Side-chain substitutions in a minibinder against a HEPN domain-containing protein

The binder covered a largely helical surface of a HEPN domain-containing protein from Bacteroidota, where aliphatic and aromatic side chains lay among polar and charged ones. All complexes described here were models, and every binding outcome was predicted from them rather than measured.

Target sequence: MKTETEIINLSDAKLRVAEFLLQNNFFDDAYYLGGYSFELCLKAKICKTLDIADFFDFDNTKNRRLPASRNKSKDNLYKSFKVHDYEQLLILSGLYTVFSEKISTDLEFEADWSVVSKWDESLRYSKGVNEMDVKSFMQSIKNIITWLKQYL

Starting binder sequence: SKRERRKRKLLRLYMKILKRYANAISNAINAYIDAIDDGDDDDDEDEEDVIKEAEKLKSIISKLMMMYIEVLQEVEKLQ

The predicted pose of the binder on its target:
């Protein structure tokens, strides 16, 4: 698991790979990596909000010398942040109220979110996603990531 | 009225957010308690690591409490 800076760099790399895959007609893979890049950005924001750069580095947070019971409680804490649902990540990042305001005041942002929010409904495992849908998704995810990066 | 229905919907949303933060705070407090409970029994070599981990958990609790308070203030504005 990585620090905040490494998570941001990984998100950027995944988005670049997703664009390459889209250009080469690997639509399912482009769709998955595009969605993953946004999840990573949200996790980086959680690190920033908690002011703990390595919050998601579970190997570093696990002390192998301590009894299993003390590691279990710590594992429970970090597992509660190890989610894949964008709405839960937005809440845990502290951005939900700002996000809700943006949705209510910016119709283009709301439209982008309506496209992106469907990613979490098991489409990450689907095959044969439509080319037009993936292109729309990639544009919308880039727009939302641009917005999110203002808070990193 | 429409205004009252919108107010109730927003209150439900804020209560869900408060619950999510409360659960995270509870988990962090449990981790803090566990981090300090057995230090006296196994005080060979890692006392500094135990203190450092406890301070990290206390910082997480403080940040989550501030986030909780911010949302609670939004609830008060709806009153």
């Amino acid at each position: 698991m990585k620090t905040e800076t490494e998570i941001i760099n990984l998100s950027d790399a995944k988005l670049r790979v997703a664009e390459f895959l889209l250009q080469n007609n690997f639509f399912d893979d482009a769709y998955y990596l595009g969605g993953y890049s946004f999840e990573l950005c949200l996790k980086a924001k959680i690190c920033k909000t908690l002011d703990i750069a390595d919050f998601f580095d579970f190997d570093n947070t696990k002390n192998r010398r301590l009894p299993a019971s003390r590691n279990k409680s710590k594992d429970n804490l970090y597992k509660s942040f190890k989610v894949h649902d964008y709405e839960q990540l937005l809440i845990l990042s502290g951005l939900y109220t700002v996000f809700s305001e943006k949705i209510s005041t910016d119709l283009e942002f709301e439209a982008d979110w309506s496209v992106v929010s469907k990613w979490d409904e098991s489409l990450r495992y689907s095959k044969g996603v439509n080319e037009m849908d993936v292109k729309s998704f990639m544009q919308s995810i880039k727009n939302i990531i641009t917005w999110l990066k203002q808070y990193l | 009225s429409k205004r009252e229905r919108r107010k109730r919907k927003l209150l439900r949303l804020y209560m869900k957010i408060l619950k999510r933060y409360a659960n995270a705070i509870s988990n962090a407090i449990n981790a803090y308690i566990d981090a300090i409970d057995d230090g006296d029994d196994d005080d060979d070599e890692d006392e500094e690591d135990v203190i450092k981990e406890a301070e990290k958990l206390k910082s997480i609790i403080s940040k989550l409490m501030m986030m909780y308070i911010e949302v609670l203030q939004e609830v008060e504005k709806l009153q």

The 79-residue binder met this surface with two helices. Each mutant was built on, and compared with, the best design so far, termed the reference. Residues belong to the binder unless assigned to the target.

Following p.Tyr21Phe, the target was predicted to be bound less well than by the reference. Tyr21 had rested against target Ile91 and hydrogen-bonded to its backbone, whereas phenylalanine, lacking the hydroxyl, lay against target Leu92. The missing bond probably explained the loss, and tyrosine was kept.

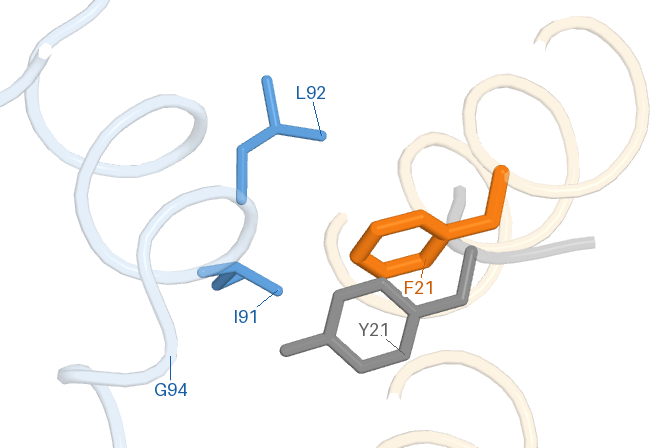
Substitution p.Tyr21Phe, with the old side chain gray, the new one orange and target Ile91, Leu92 and Gly94 blue. Here and below, any dashes link polar atoms that lie close in one sampled model; some don't hold up in repeat predictions, and the text doesn't count them.

Introduced into the reference, p.Asn27Ser and p.Ala28Val produced a loss in predicted binding and were discarded. Both original residues had touched target Leu77. The mutant could not be placed reliably, so crowding by the branched valine remained only a possibility.

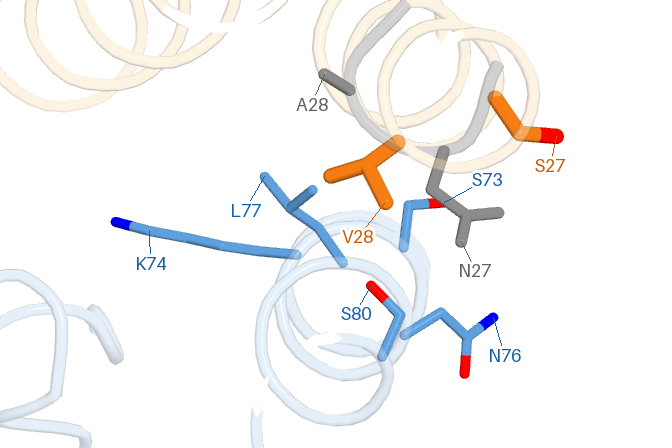
Substitutions p.Asn27Ser and p.Ala28Val, overlaid on the earlier pose near target Asn76, Leu77 and Ser80.

With p.Tyr21Phe, p.Asn27Gln, p.Ala31Asp and p.Ala35Asp on the binder, computed affinity fell far below the reference, which stood. No dependable arrangement emerged. Besides removing the Tyr21 hydroxyl, the set put carboxylates, which are costly to bury, in place of alanines near target Ser73 and Arg70.

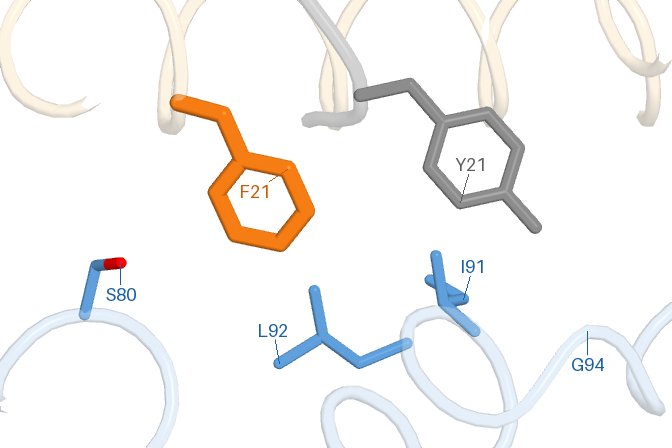
Substitution p.Tyr21Phe, overlaid on the earlier pose near target Ile91 and Leu92.

The p.Asn27Lys change helped predicted binding and was carried forward. Asparagine had contacted target Leu77; lysine preserved that contact and also reached target Ser80, suggesting that its long, flexible chain covered this helix more fully.

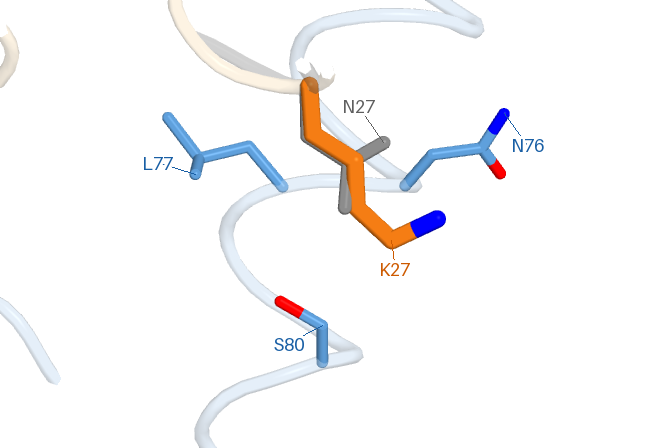
Substitution p.Asn27Lys beside target Asn76, Leu77 and Ser80.

Following p.Lys27Phe, p.Glu53Arg, p.Leu64Val and p.Val71Gly, binding was expected to be far weaker, and the reference was retained. Phe27 contacted target Asn76 and Leu77 but not Ser80, while charge reversal at position 53 removed the salt bridge to target Lys74. Positions 64 and 71 had been marginal contacts. The whole binder also shifted, obscuring individual effects.

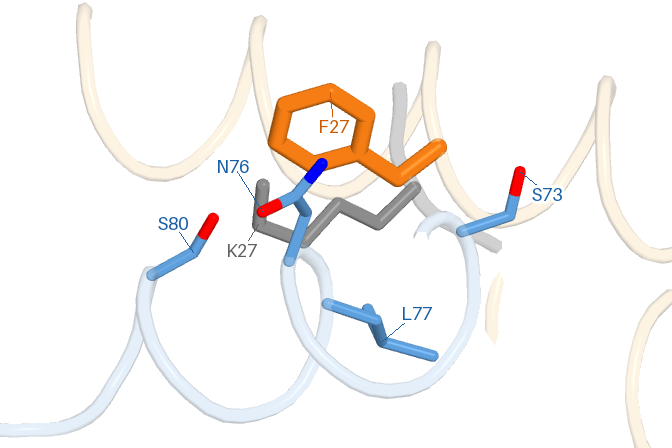
Substitution p.Lys27Phe near target Asn76, Leu77 and Ser80, with the old binder overlaid on the new pose.

Introduced together, p.Glu45Gln and p.Asp46Glu produced essentially no change in modelled binding and were not adopted. Position 45 made no lasting contact in either form. Glu46 gave up the salt bridge between Asp46 and target Arg65, implying that this pairing contributed little.

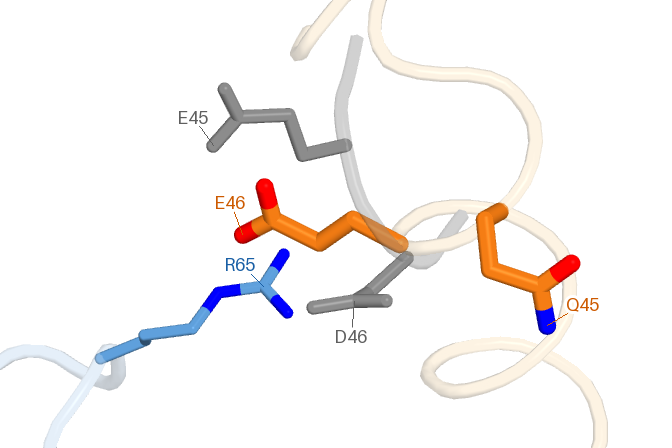
Substitutions p.Glu45Gln and p.Asp46Glu with target Arg65.

With p.Asn23Lys and p.Asp38Ser, predicted affinity increased, and the mutant became the reference. Position 23 stayed clear of the target, and Ser38 only grazed target Leu66 and Arg70, whereas aspartate had leaned on Arg70. Elsewhere, Lys16 gained a salt bridge to target Glu87, Tyr14 met target Thr97 and Ile60 met target Phe55. Contacts at the substituted sites did not explain the gain.

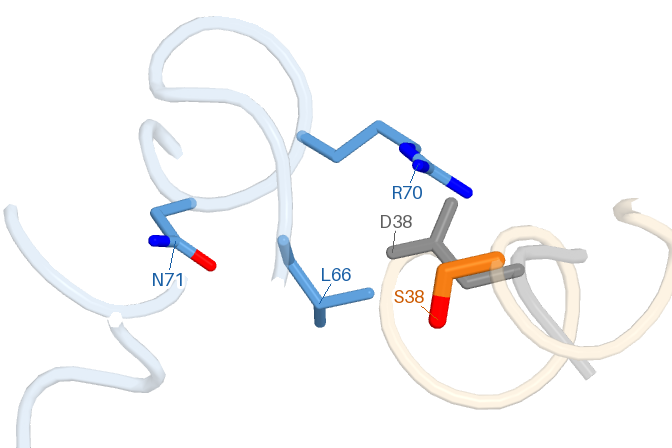
Substitution p.Asp38Ser near target Leu66, Arg70 and Asn71.

The combination of p.Lys16Asn, p.Ala31Thr, p.Glu53His and p.Lys63Leu greatly hurt predicted binding and was dropped. Its placement was uncertain, but it removed the salt-bridge partners of target Glu87 and Lys74, a plausible cause. It also enlarged the residue facing target Ser73 and altered that facing target Leu50.

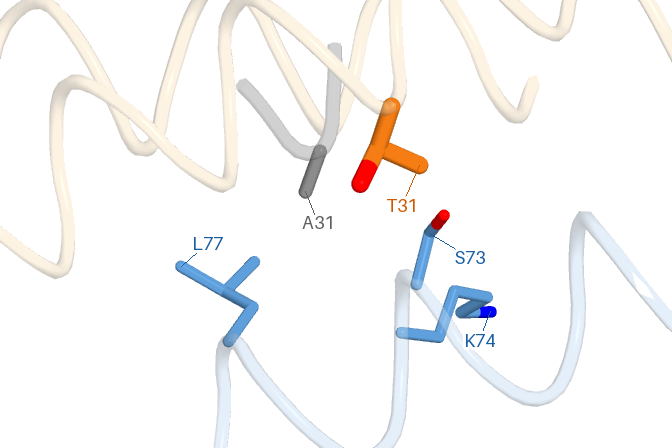
Substitution p.Ala31Thr beside target Ser73, Lys74 and Leu77.

Following p.Leu13Ile and p.Ile17Gln, the target was predicted to be bound better, and both entered the reference. Ile13 kept the contact with target Tyr96 and added Ser100. Gln17 still lay against target Ile91 and Tyr96 but also hydrogen-bonded to Thr97, which an isoleucine side chain cannot do. Either substitution, or both, could have supplied the benefit.

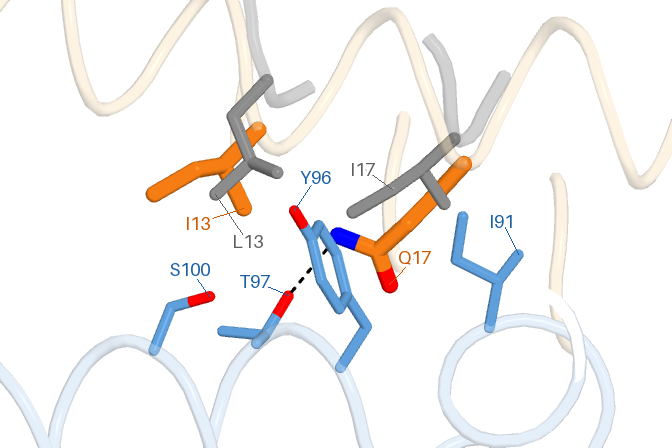
Substitutions p.Leu13Ile and p.Ile17Gln with target Ile91, Tyr96, Thr97 and Ser100.

Introduced into this reference, p.Tyr14Met and p.Tyr21Phe produced a loss in computed binding and were not kept. Tyr14 had by then only brushed target Thr97, and methionine made no stable contact. Phe21 still touched target Ile91 but lacked the backbone hydrogen bond, again pointing to the hydroxyl.

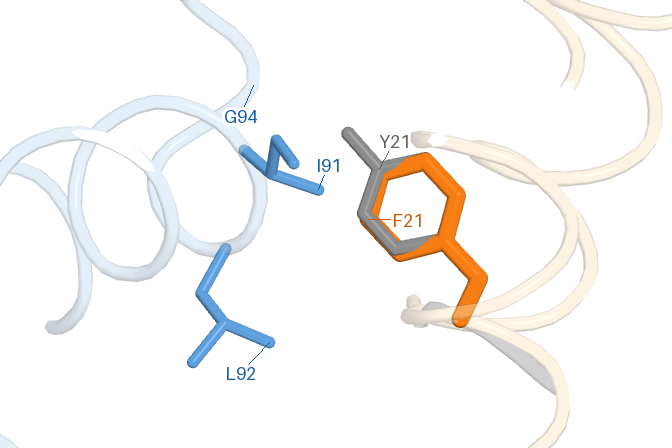
Substitution p.Tyr21Phe beside target Ile91, Leu92 and Gly94.

With p.Lys9Arg, modelled affinity roughly matched the reference, which stayed unchanged. The exchange conserved the positive charge, and neither side chain engaged the target consistently.

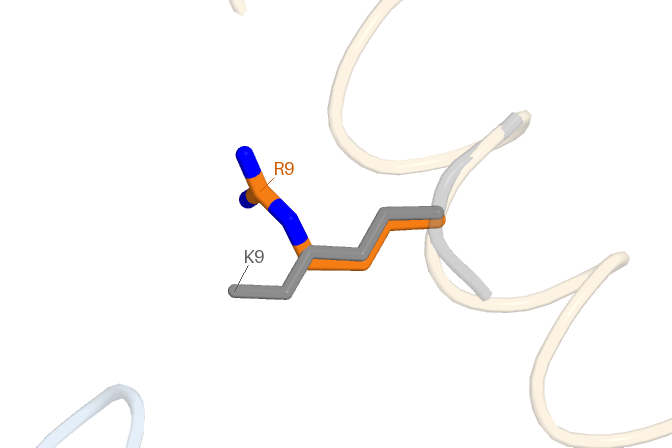
Substitution p.Lys9Arg, with no target residue close enough to draw.

The p.Arg20Asn and p.Asp41Val changes hurt predicted binding and were set aside. Arg20 had hydrogen-bonded to target Gln88 and the Ser80 backbone while lying across target Ile91 and Leu92. The shorter asparagine retained only Ile91. This seemed more consequential than losing the glancing contact of Asp41, in the loop, with target Arg70.

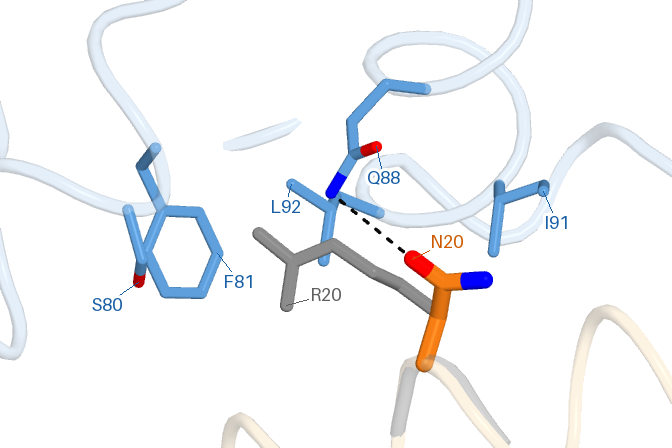
Substitution p.Arg20Asn among target Ser80, Gln88, Ile91 and Leu92.

Following p.Ala28Thr and p.Asp34Asn, weaker binding was predicted, and neither was retained. Thr28 still met target Leu77, and Asn34 preserved the hydrogen bond to target Ser73, but Lys27 lost its hold on target Leu77. Crowding by threonine or removal of the negative charge might have been responsible.

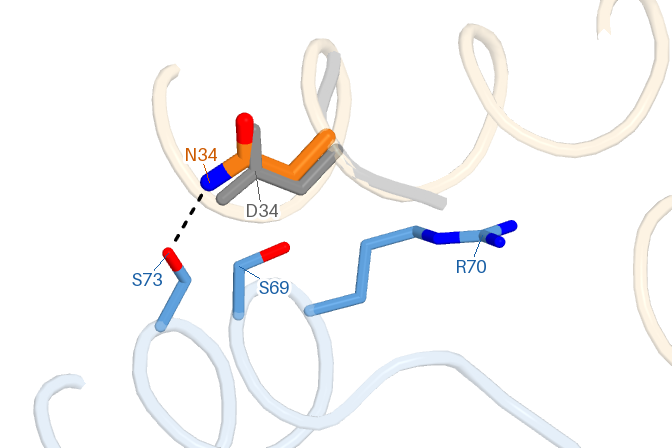
Substitution p.Asp34Asn near target Ser69, Arg70 and Ser73.

Introduced as a group, p.Lys16Val, p.Arg20Gln, p.Tyr21Glu and p.Asp49Thr produced a large loss in predicted binding and were rejected. No trustworthy complex was obtained. Asp49 had been peripheral, but the others had bonded to target Glu87, Ser80, Gln88 and Ile91, so the central interface was probably disrupted.

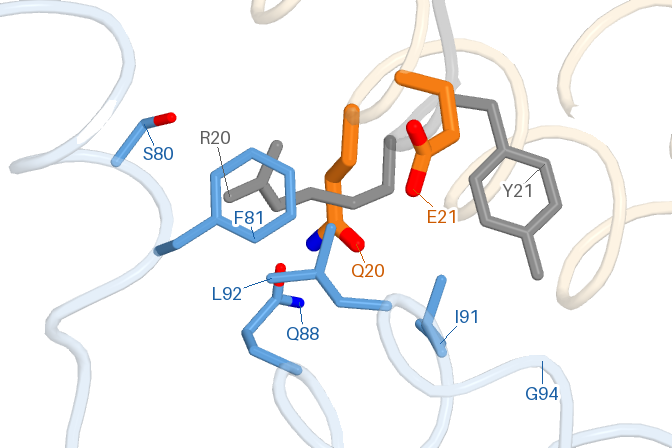
Substitutions p.Arg20Gln and p.Tyr21Glu, overlaid on the earlier pose near target Ser80, Gln88, Ile91 and Leu92.

With p.Asp46Tyr and p.Leu64Phe, computed affinity decreased sharply, leaving the reference in place. Asp46 had scarcely reached target Asn63, while Leu64 had sat against target Leu50. An aromatic ring may have been too bulky there, although the mutant's position was too uncertain to tell.

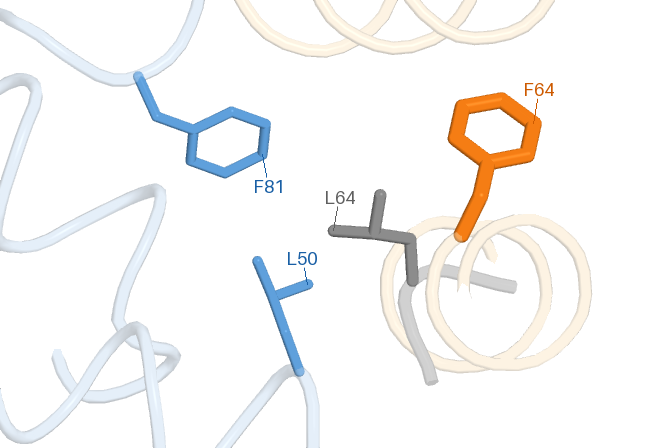
Substitution p.Leu64Phe beside target Leu50 and Phe81.

The p.Asp43Gly change was about neutral for predicted binding and was not carried forward. This loop position had no persistent target contact with either residue.

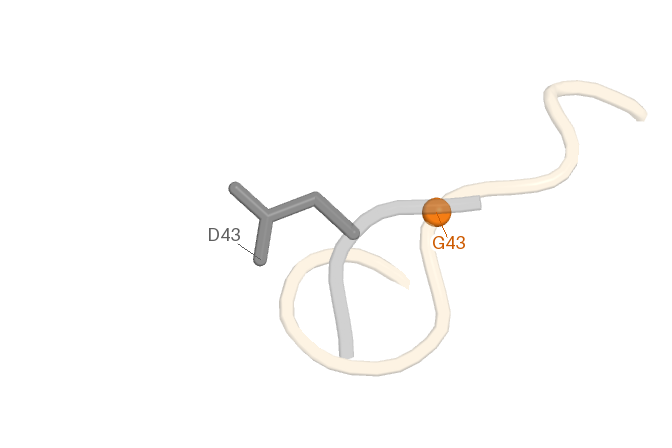
Substitution p.Asp43Gly, with no target residue within drawing range.

Following p.Lys9Arg, p.Arg20Leu, p.Ala24Val and p.Ala35Val, the target was expected to be bound better, and the mutant became the reference. Leu20 lost arginine's hydrogen bonds but nestled against target Gln88, Ile91 and Leu92, while Val24 presented more hydrocarbon than alanine to target Phe81. Arg9 now skimmed target Ser100 and Ser104, and position 35 still lacked a steady partner. Better nonpolar packing was a plausible explanation, although no single substitution could be credited.

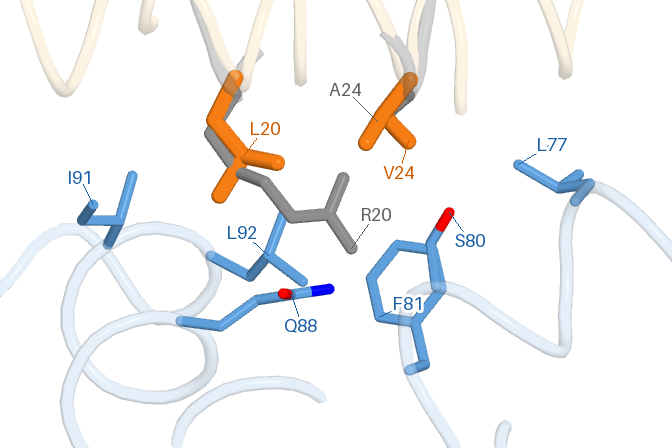
Substitutions p.Arg20Leu and p.Ala24Val with target Phe81, Gln88, Ile91 and Leu92.

Introduced into that reference, p.Gln17Lys and p.Lys56Tyr produced little net change in modelled binding and were not adopted. Lys17 reproduced glutamine's contacts with target Ile91 and Tyr96 and its hydrogen bond to Thr97, suggesting that either long polar chain could serve. Tyr56 kept the contact with target Ile52 and added Lys62, without evident benefit.

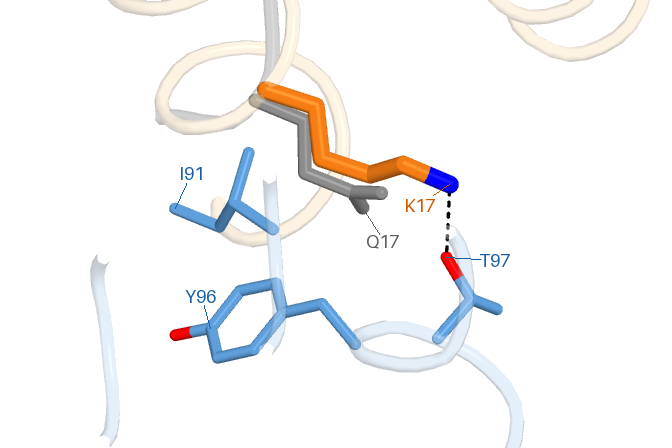
Substitution p.Gln17Lys beside target Ile91, Tyr96 and Thr97.

With p.Arg9Lys and p.Leu20Gly, predicted affinity decreased relative to the reference, which was kept. Lys9 lost only faint contacts, but glycine abandoned target Gln88, Ile91 and Leu92. Since exchanging lysine and arginine at position 9 had earlier been neutral, removal of the leucine side chain was the likelier cause.

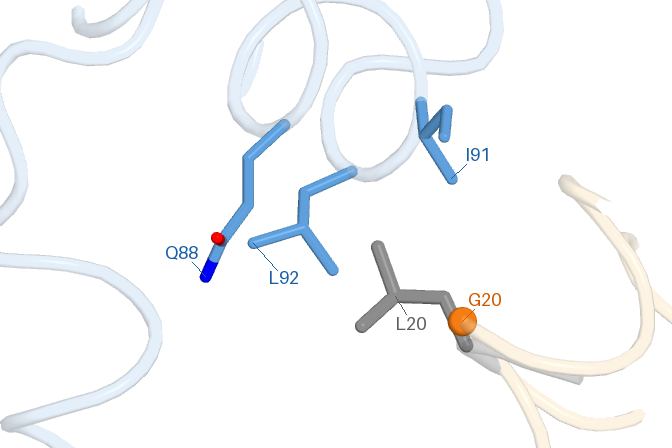
Substitution p.Leu20Gly near target Gln88, Ile91 and Leu92.

The best design overall therefore carried p.Lys9Arg, p.Leu13Ile, p.Ile17Gln, p.Arg20Leu, p.Asn23Lys, p.Ala24Val, p.Asn27Lys, p.Ala35Val and p.Asp38Ser. Its interface was modelled with confidence, and it was predicted to bind far better than the starting design.

Final binder sequence: SKRERRKRRLLRIYMKQLKLYAKVISKAINAYIDVIDSGDDDDDEDEEDVIKEAEKLKSIISKLMMMYIEVLQEVEKLQ

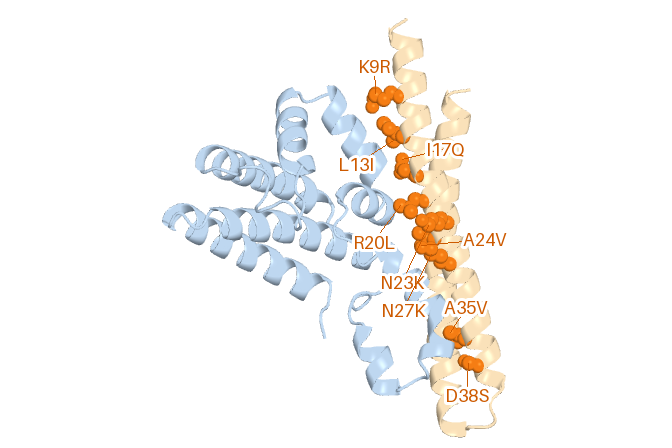
The final complex, with the target pale blue, the binder pale orange and side chains differing from the start as orange spheres.

Taken together, the predictions favored an interface carried by the first helix and centered on target Ile91. They preferred tyrosine at position 21, apparently for its hydrogen bond to the target backbone, and a side chain with substantial hydrocarbon, such as leucine, at position 20. Ile13 against target Tyr96, a long polar residue at 17 reaching target Thr97, and Val24 against target Phe81 were favored as parts of combinations. Lysine at 27, spanning target Leu77 and Ser80, was favored in its own right.

Around this center, the favored designs kept Lys16 and Glu53 opposite target Glu87 and Lys74, Asp34 on target Ser73, and alanines at 28 and 31, while Lys56, Ile60, Lys63 and Met67 of the second helix covered target Ile52, Phe55, Leu50 and Thr49. The predictions argued against removing the Tyr21 hydroxyl or placing a small residue at 20. Less certainly, because the evidence came from combined substitutions, they also disfavored breaking the flanking salt bridges, enlarging positions 28 and 31, or putting an aromatic ring at 64.